# Side-chain changes in a minibinder against an ASCH domain protein

The target was an ASCH domain-containing protein from Nostocales.

Target sequence: MILSFSLTSKLARERGVPDPLYTGLKTVSRRFWSSKHAATWIKAYKEGRIIHDAWSNAPFVGGAQKIGTFKLTCEPYLEYLQDMPESDVLLEGGFWETAQDYINQFSNGDDNQIVWVIRWEDFRPIETKCEVF

Starting binder sequence: LPEAMKGLSPEDKENAFDMMEDFMGLAERQLDRAQRAQGGKPFTPEERRMLMRQALKDFQDLLV

Predicted structure:
Amino acid sequence: MILSFSLTSKLARERGVPDPLYTGLKTVSRRFWSSKHAATWIKAYKEGRIIHDAWSNAPFVGGAQKIGTFKLTCEPYLEYLQDMPESDVLLEGGFWETAQDYINQFSNGDDNQIVWVIRWEDFRPIETKCEVF
Amino acid sequence: LPEAMKGLSPEDKENAFDMMEDFMGLAERQLDRAQRAQGGKPFTPEERRMLMRQALKDFQDLLV
């Protein structure tokens, strides 16, 4: 299974900070998955397949490449975006001061958006790139 | 198919198509909101194509 981290890398570059995926800070993400998309991840997890591929972008985007692997710590689960805990602000990458700032960026004007939450550990880059400066 | 797609397992190809379908669904919802914002008047086929290209470009920069 594949997750793209193009936005994480974009935000890190724009702010001139180390990429939080590579520092190990970013260990949670929220995705607007269809039920069909989520079902394949849940099936994999229930079968004991918990190591997945991190990519620089979606594979159908030009220049996308695998950048590493990560290991799920729980089954992907549903959350109302507005119920995001403050403690996840840092774990999403620390680009926001508050959970409300994160929610405002991704709510798209809808107070009732539901997201799939993915949590991981042990990000292992493919190459020895120093993304921590 | 993009070069990166050629090396994927069947499961990872299916996962990538799921990602593309999710992008298309988000773009369609944005067009529906824009149509409601103009009083429900349908876009012309040309307007729809341009708005879809822009929505997909924006999602490509904003997803993940």
């Amino acid at each position: 299974m594949i997750l793209s981290f193009s936005l994480t890398s974009k935000l890190a570059r724009e702010r001139g900070v180390p990429d939080p995926l590579y520092t190990g800070l970013k260990t949670v993400s929220r995705r607007f998955w269809s039920s069909k998309h989520a079902a394949t991840w849940i099936k994999a997890y229930k079968e004991g397949r918990i190591i997945h591929d991190a990519w620089s972008n979606a594979p159908f985007v030009g220049g996308a490449q695998k950048i590493g692997t990560f290991k799920l710590t729980c089954e992907p689960y549903l959350e109302y975006l507005q119920d995001m805990p403050e403690s996840d602000v840092l774990l999403e990458g620390g680009f926001w001061e508050t959970a409300q700032d994160y929610i405002n960026q991704f709510s798209n004007g809808d107070d009732n958006q539901i997201v799939w939450v993915i949590r991981w550990e042990d990000f292992r880059p493919i190459e020895t790139k120093c993304e921590v400066f | 198919l993009p070069e990166a797609m050629k090396g994927l397992s069947p499961e990872d190809k299916e996962n990538a198509f799921d990602m593309m379908e999710d992008f298309m669904g988000l773009a369609e919802r944005q067009l529906d909101r824009a149509q409601r914002a103009q009083g429900g008047k349908p876009f012309t086929p040309e307007e729809r194509r341009m708005l879809m290209r822009q929505a997909l470009k924006d999602f490509q920069d904003l997803l993940v």

All structures, and all judgments of whether a change strengthened, weakened or preserved binding, came from computation rather than measurement.

## Trial 1: Ser11 and Ile16

With serine in place of Glu11 and isoleucine in place of Ala16, both in the binder's first helix, predicted affinity fell. Glu11 had paired with the target's Arg49 and lain against its Met1, whereas the short, neutral serine only grazed Arg49. Ile16 reached the target's Ile2 as well as Pro59, but the binder's Leu8 lost both, suggesting crowding. The starting design remained the reference.

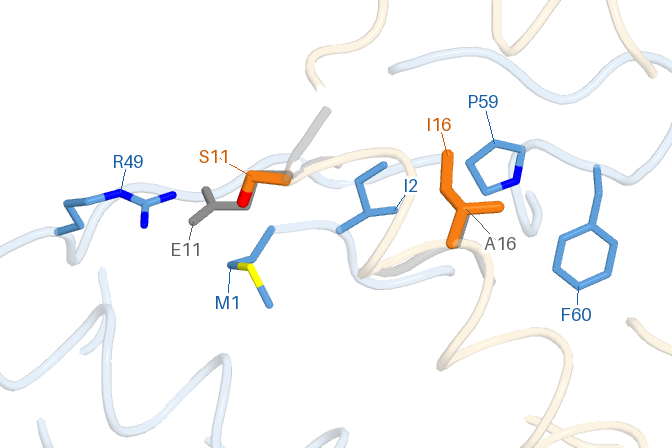
Ile16 and Ser11 near the target's Met1, Ile2, Arg49 and Pro59, with old side chains gray, new ones orange and target residues blue. Each close-up shows one of several predicted models, with close polar atoms joined by dashes; a bond that most other predictions lack is treated as absent in the text.

## Trial 2: Trp2 and Glu12

Tryptophan in place of Pro2, in the opening loop, and glutamate in place of Asp12, in the first helix, were predicted to destabilize the complex. Proline had rested on the target's Phe60, but tryptophan found no lasting partner. Glu12 gave up aspartate's hydrogen bond to the backbone of the target's Met1 and stayed near its negatively charged Asp53. Neither change was kept.

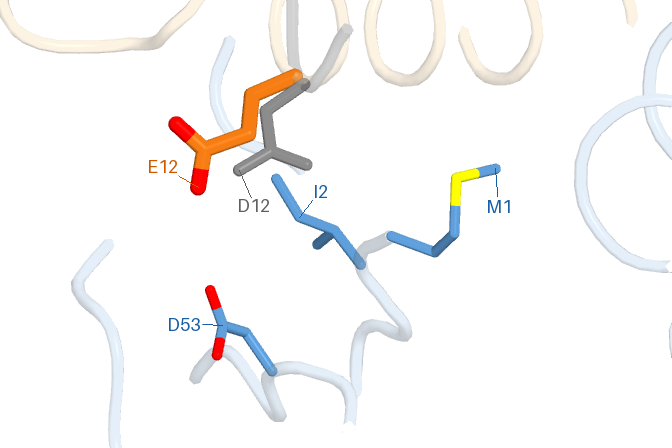
Glutamate in place of Asp12, beside the target's Met1, Ile2 and Asp53.

## Trial 3: Pro4 and Gln19

Predicted affinity rose with proline in place of Ala4 and glutamine in place of Met19. Alanine had touched only the target's Trp55; proline added Pro59 and Ala64, and its ring may also have stiffened the loop. In the first helix, Gln19 traded methionine's contacts with the target's His37, Ala58 and Pro59 for one with Phe60. The two effects could not be separated, and this design became the reference.

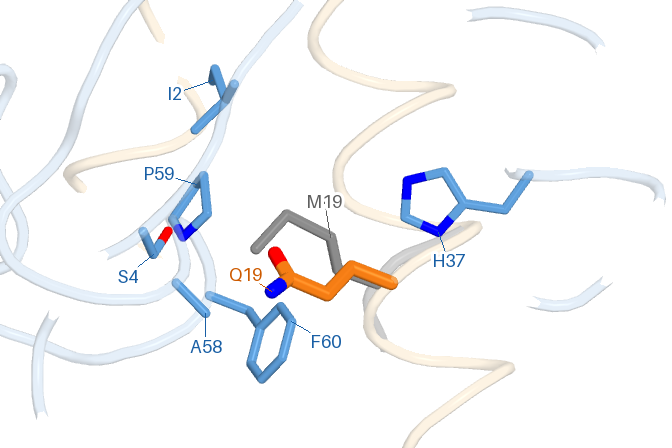
Glutamine in place of Met19, among the target's His37, Ala58, Pro59 and Phe60.

## Trial 4: Tyr15 and Glu23

Tyrosine in place of Asn15 and glutamate in place of Phe23 gave what was expected to be a much weaker binder. Asparagine's small amide had hydrogen-bonded to the target's His37 and Ile2 backbone, while tyrosine merely leaned on Met1. Glu23 still met the target's Phe60, but a carboxylate was probably a poor substitute for an aromatic ring there. Both were discarded.

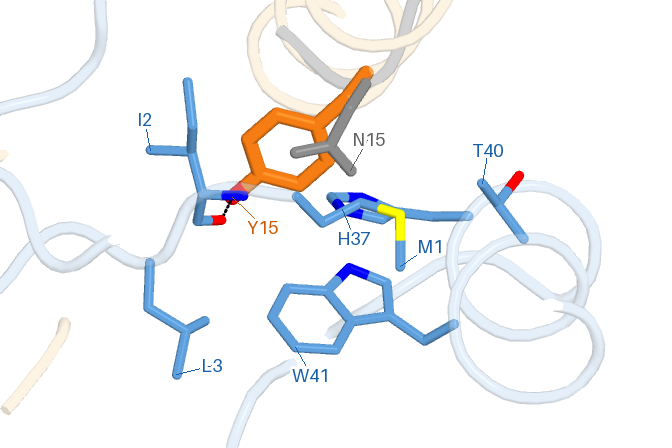
Tyrosine in place of Asn15, near the target's Met1, Ile2 and His37.

## Trial 5: Ser18 and Val26

Predicted affinity was lower with serine in place of Asp18 and valine in place of Leu26, both in the first helix. Serine still touched the target's His37 but could not replace aspartate's salt bridge to Lys36. Valine, like leucine, lay against the target's Phe32, so the missing charge seemed the likelier cause. The reference was unchanged.

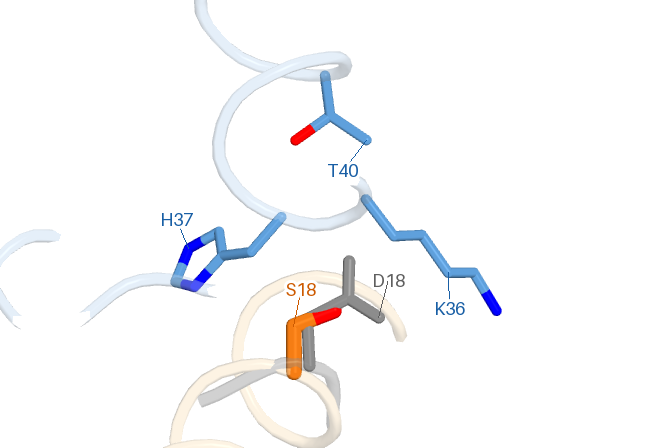
Serine in place of Asp18, with the target's Lys36, His37 and Thr40.

## Trial 6: Gln18 and Gln64

Glutamine in place of both Asp18 and the C-terminal Val64 lowered predicted affinity. Gln18 hydrogen-bonded to the target's Thr40, but the Lys36 salt bridge was again lost. Valine had nestled against the target's Leu7, Thr8, Trp96, Tyr102 and Phe106. Gln64 left the aromatic rings and made hydrogen bonds around the target's Ser6, Ser29 and Arg30, which apparently did not make up for the losses. Neither was retained.

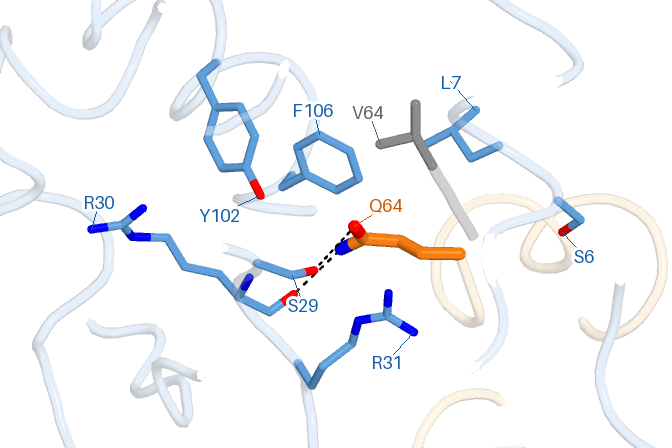
Glutamine in place of Val64 near the target's Ser6, Leu7, Ser29 and Arg31, with the old binder laid onto the new pose.

## Trial 7: Phe2 and Phe64

With phenylalanine in place of both Pro2 and Val64, predicted affinity fell sharply. Like tryptophan before it, Phe2 lost proline's hold on the target's Phe60. Phe64 abandoned valine's site altogether for the target's Ala58 and Phe60, perhaps because the ring was too large to fit. The reference stood.

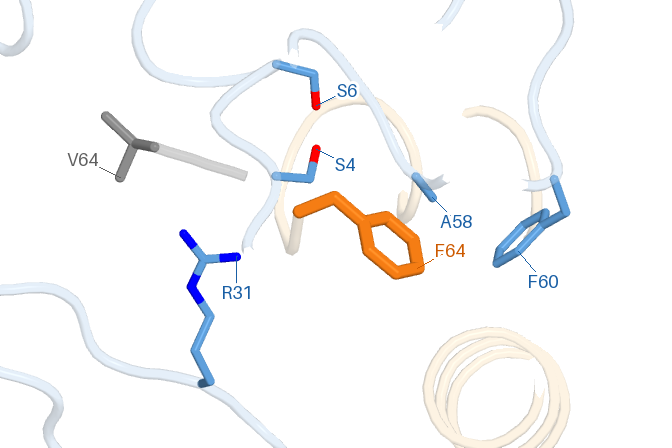
Phenylalanine in place of Val64 near the target's Ala58 and Phe60, with the old binder laid onto the new pose.

## Trial 8: Phe8 and Glu61

The design with phenylalanine in place of Leu8 and glutamate in place of Asp61 was expected to be a weaker binder. In the opening loop, Phe8 kept leucine's partners, the target's Ile2, Trp55 and Pro59. In the second helix, Glu61 preserved the salt bridge to the target's Lys10 but left Leu7. These small differences did not clearly explain the decline, and the pair was dropped.

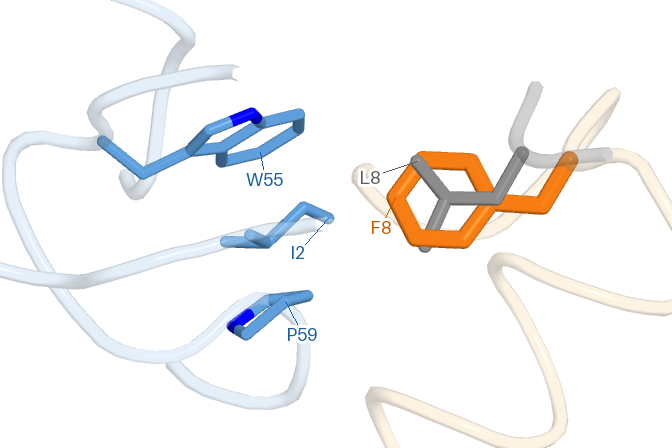
Phenylalanine in place of Leu8, with the target's Ile2, Trp55 and Pro59.

## Trial 9: Phe5 and Lys19

Phenylalanine in place of Met5 and lysine in place of Gln19 were predicted to destabilize the complex severely. Flexible methionine had spanned the target's Pro59 and Phe60, whereas the rigid ring only brushed Pro59. Lys19 also lost Phe60 and brought a positive charge near the target's Arg31, a likely repulsion. Neither change survived.

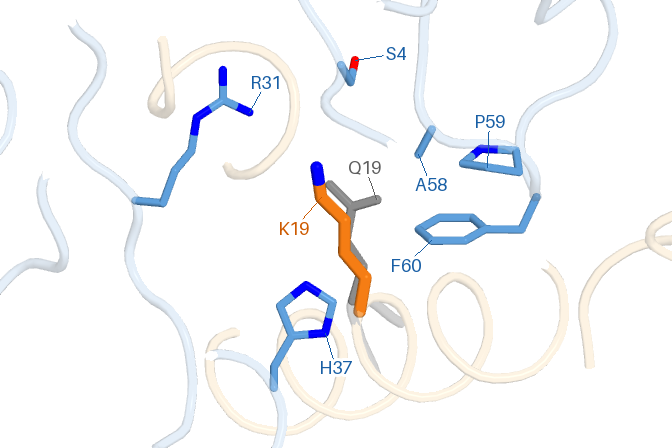
Lysine in place of Gln19, near the target's Arg31, Pro59 and Phe60.

## Trial 10: Glu12 and Phe26

With glutamate in place of Asp12 and phenylalanine in place of Leu26, predicted affinity rose sharply. The changed residues' own contacts did not explain this. Glu12 lost the target's Met1 and Ile2 while staying near Asp53, and Phe26 lost Phe32 without finding another steady partner.

The binder's Gln19, however, left the target's Phe60 to hydrogen-bond with Ser4 and the Ile2 backbone and to rest on Pro59, so the helix may have settled differently. Glu12 had been part of a less favorable pair in trial 2, and neither change could be credited alone. Both were carried into the new reference.

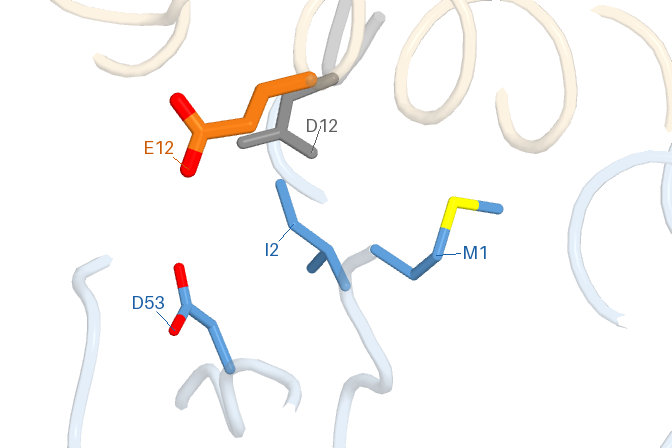
Glutamate in place of Asp12, shown with the target's Met1, Ile2 and Asp53.

## Trial 11: Ile8 and Lys15

Predicted affinity was far lower with isoleucine in place of Leu8 and lysine in place of Asn15. Ile8 exchanged the target's Ile2 and Trp55 for Pro59, and other contacts along the opening loop disappeared. Lys15 gained a salt bridge to the target's Asp53 but, like tyrosine earlier, lost the hydrogen bond to the Ile2 backbone, which may have mattered more. The reference was kept.

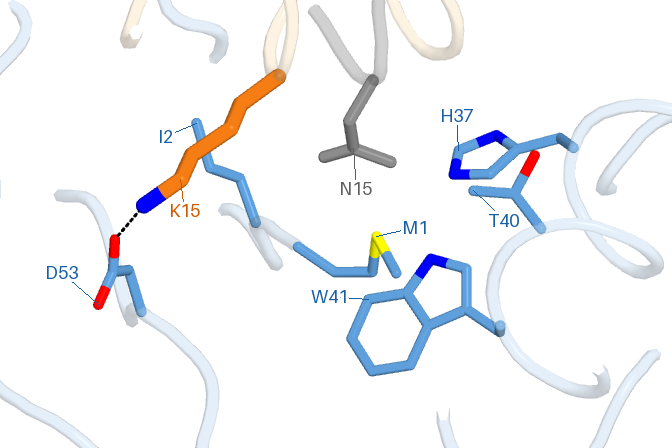
Lysine in place of Asn15, near the target's Met1, Ile2 and Asp53.

## Trial 12: Ile20 and Ser60

Isoleucine in place of Met20 and serine in place of Gln60 made for a much weaker predicted binder. Ile20 still touched the target's Phe60. In the second helix, Ser60 retained the backbone hydrogen bond to the target's Ser6 but no longer reached Asn57 or Val61. The binder's Leu63 also lost the target's Ser4 and Ser6, hinting at a loosened tail. Both changes were set aside.

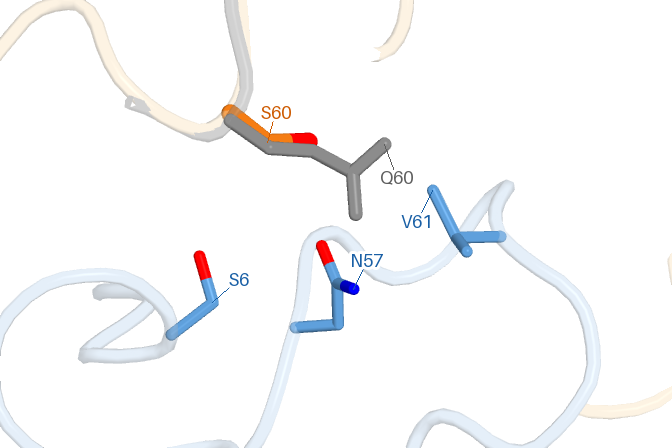
Serine in place of Gln60, with the target's Ser6, Asn57 and Val61.

## Trial 13: Leu60 and Ala64

Leucine in place of Gln60 and alanine in place of Val64 left predicted affinity about the same. Leu60 lost the target's Asn57 but, unlike serine, held Val61, suggesting that reach mattered more than the amide. Ala64 gave up the aromatic contacts yet stayed against the target's Leu7, its backbone hydrogen-bonded to Thr8, Lys26 and Ser29. A small side chain apparently let the terminus stay seated. The reference did not change.

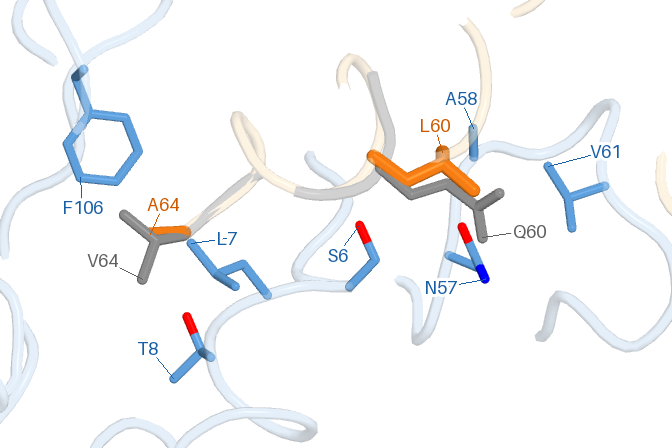
Alanine in place of Val64 and leucine in place of Gln60, near the target's Leu7, Thr8, Asn57 and Val61.

## Trial 14: Arg12 and His23

Predicted affinity fell steeply with arginine in place of Glu12 and histidine in place of Phe23. Arginine turned the like-charge encounter with the target's Asp53 into a salt bridge and touched Ile2. The more polar His23, though, lost the target's Phe60, and the binder's Gln19 slipped off Ser4 and Pro59. Those losses may have outweighed the new charge pair, and neither change was adopted.

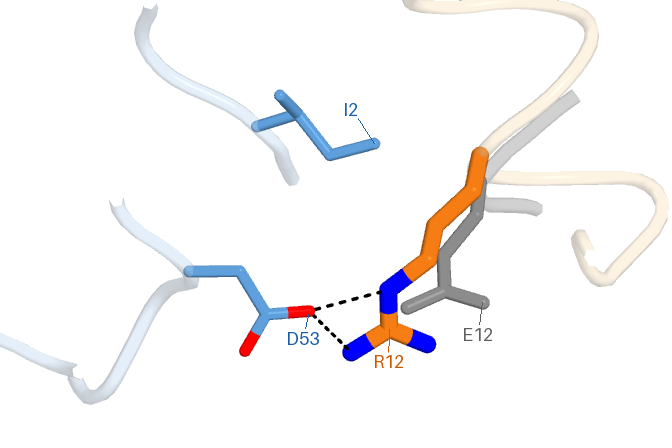
Arginine in place of Glu12, beside the target's Ile2 and Asp53.

## Trial 15: Glu19 and Met62

With glutamate in place of Gln19 and methionine in place of Leu62, the complex was predicted to be about as stable as before. Glu19 lost the hydrogen bonds to the target's Ile2 and Ser4 and lay against His37 and Phe60. In the second helix, leucine had only skimmed the target's Arg30 and Phe106, while methionine settled against Phe32 and Phe106, possibly compensating. The reference remained.

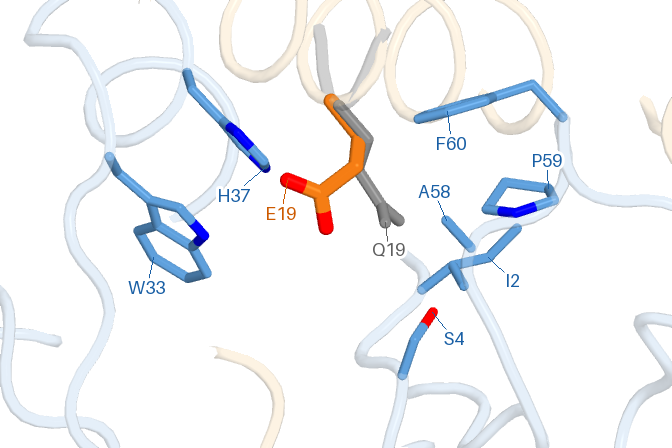
Glutamate in place of Gln19, among the target's Ile2, Ser4, His37 and Phe60.

## Trial 16: Met19 and Asn61

Methionine in place of Gln19 and asparagine in place of Asp61 made little difference to predicted affinity. Methionine regained its original contacts with the target's His37, Ala58 and Pro59, apparently standing in for glutamine's hydrogen bonds. Asn61 stayed on the target's Leu7 and replaced the Lys10 salt bridge with a hydrogen bond. Neither was carried forward.

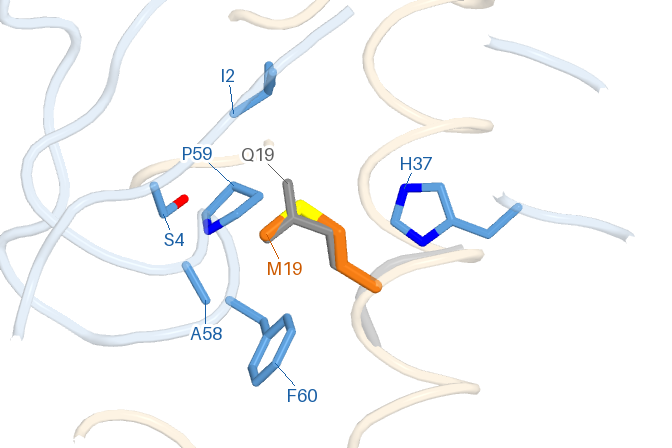
Methionine in place of Gln19, among the target's His37, Ala58 and Pro59.

## The final design

The best design came from trial 10. It carried Pro4, Glu12, Gln19 and Phe26, and was expected to be a much stronger binder than the starting design.

Final binder sequence: LPEPMKGLSPEEKENAFDQMEDFMGFAERQLDRAQRAQGGKPFTPEERRMLMRQALKDFQDLLV

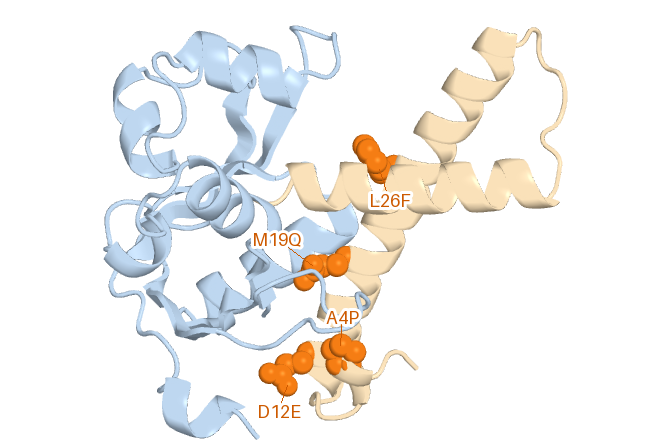
The final complex, with the target pale blue, the binder pale orange and side chains differing from the start as orange spheres.

## What the predictions favored

Because changes came in pairs, these preferences were inferences. The predictions favored nonpolar cover for the target's Trp55, Pro59 and Phe60, supplied by the binder's Pro2, Pro4, Met5, Leu8, Met20 and Phe23. Designs with aromatic rings at 2, 5 or 8, or polar residues at 23, all fared worse.

Along the first helix, they favored a small amide at 15 for the target's Ile2 backbone, and acids at 11 and 18 for its Arg49 and Lys36. The binder's Asp22, never varied, hydrogen-bonded to the target's Ser34 and His37. Position 19 accommodated glutamine, methionine or glutamate, but lysine near the target's Arg31 looked unfavorable. Neither design that paired a positive charge with the target's Asp53 improved. Glu12 and Phe26 were favored together, for unclear reasons.

At the C-terminal end, the predictions favored a residue at 60 long enough to reach the target's Val61, and aspartate or asparagine at 61 facing its Leu7 and Lys10. Position 64 suited a small nonpolar residue, valine or alanine, rather than glutamine or phenylalanine, which moved the terminus away from its site.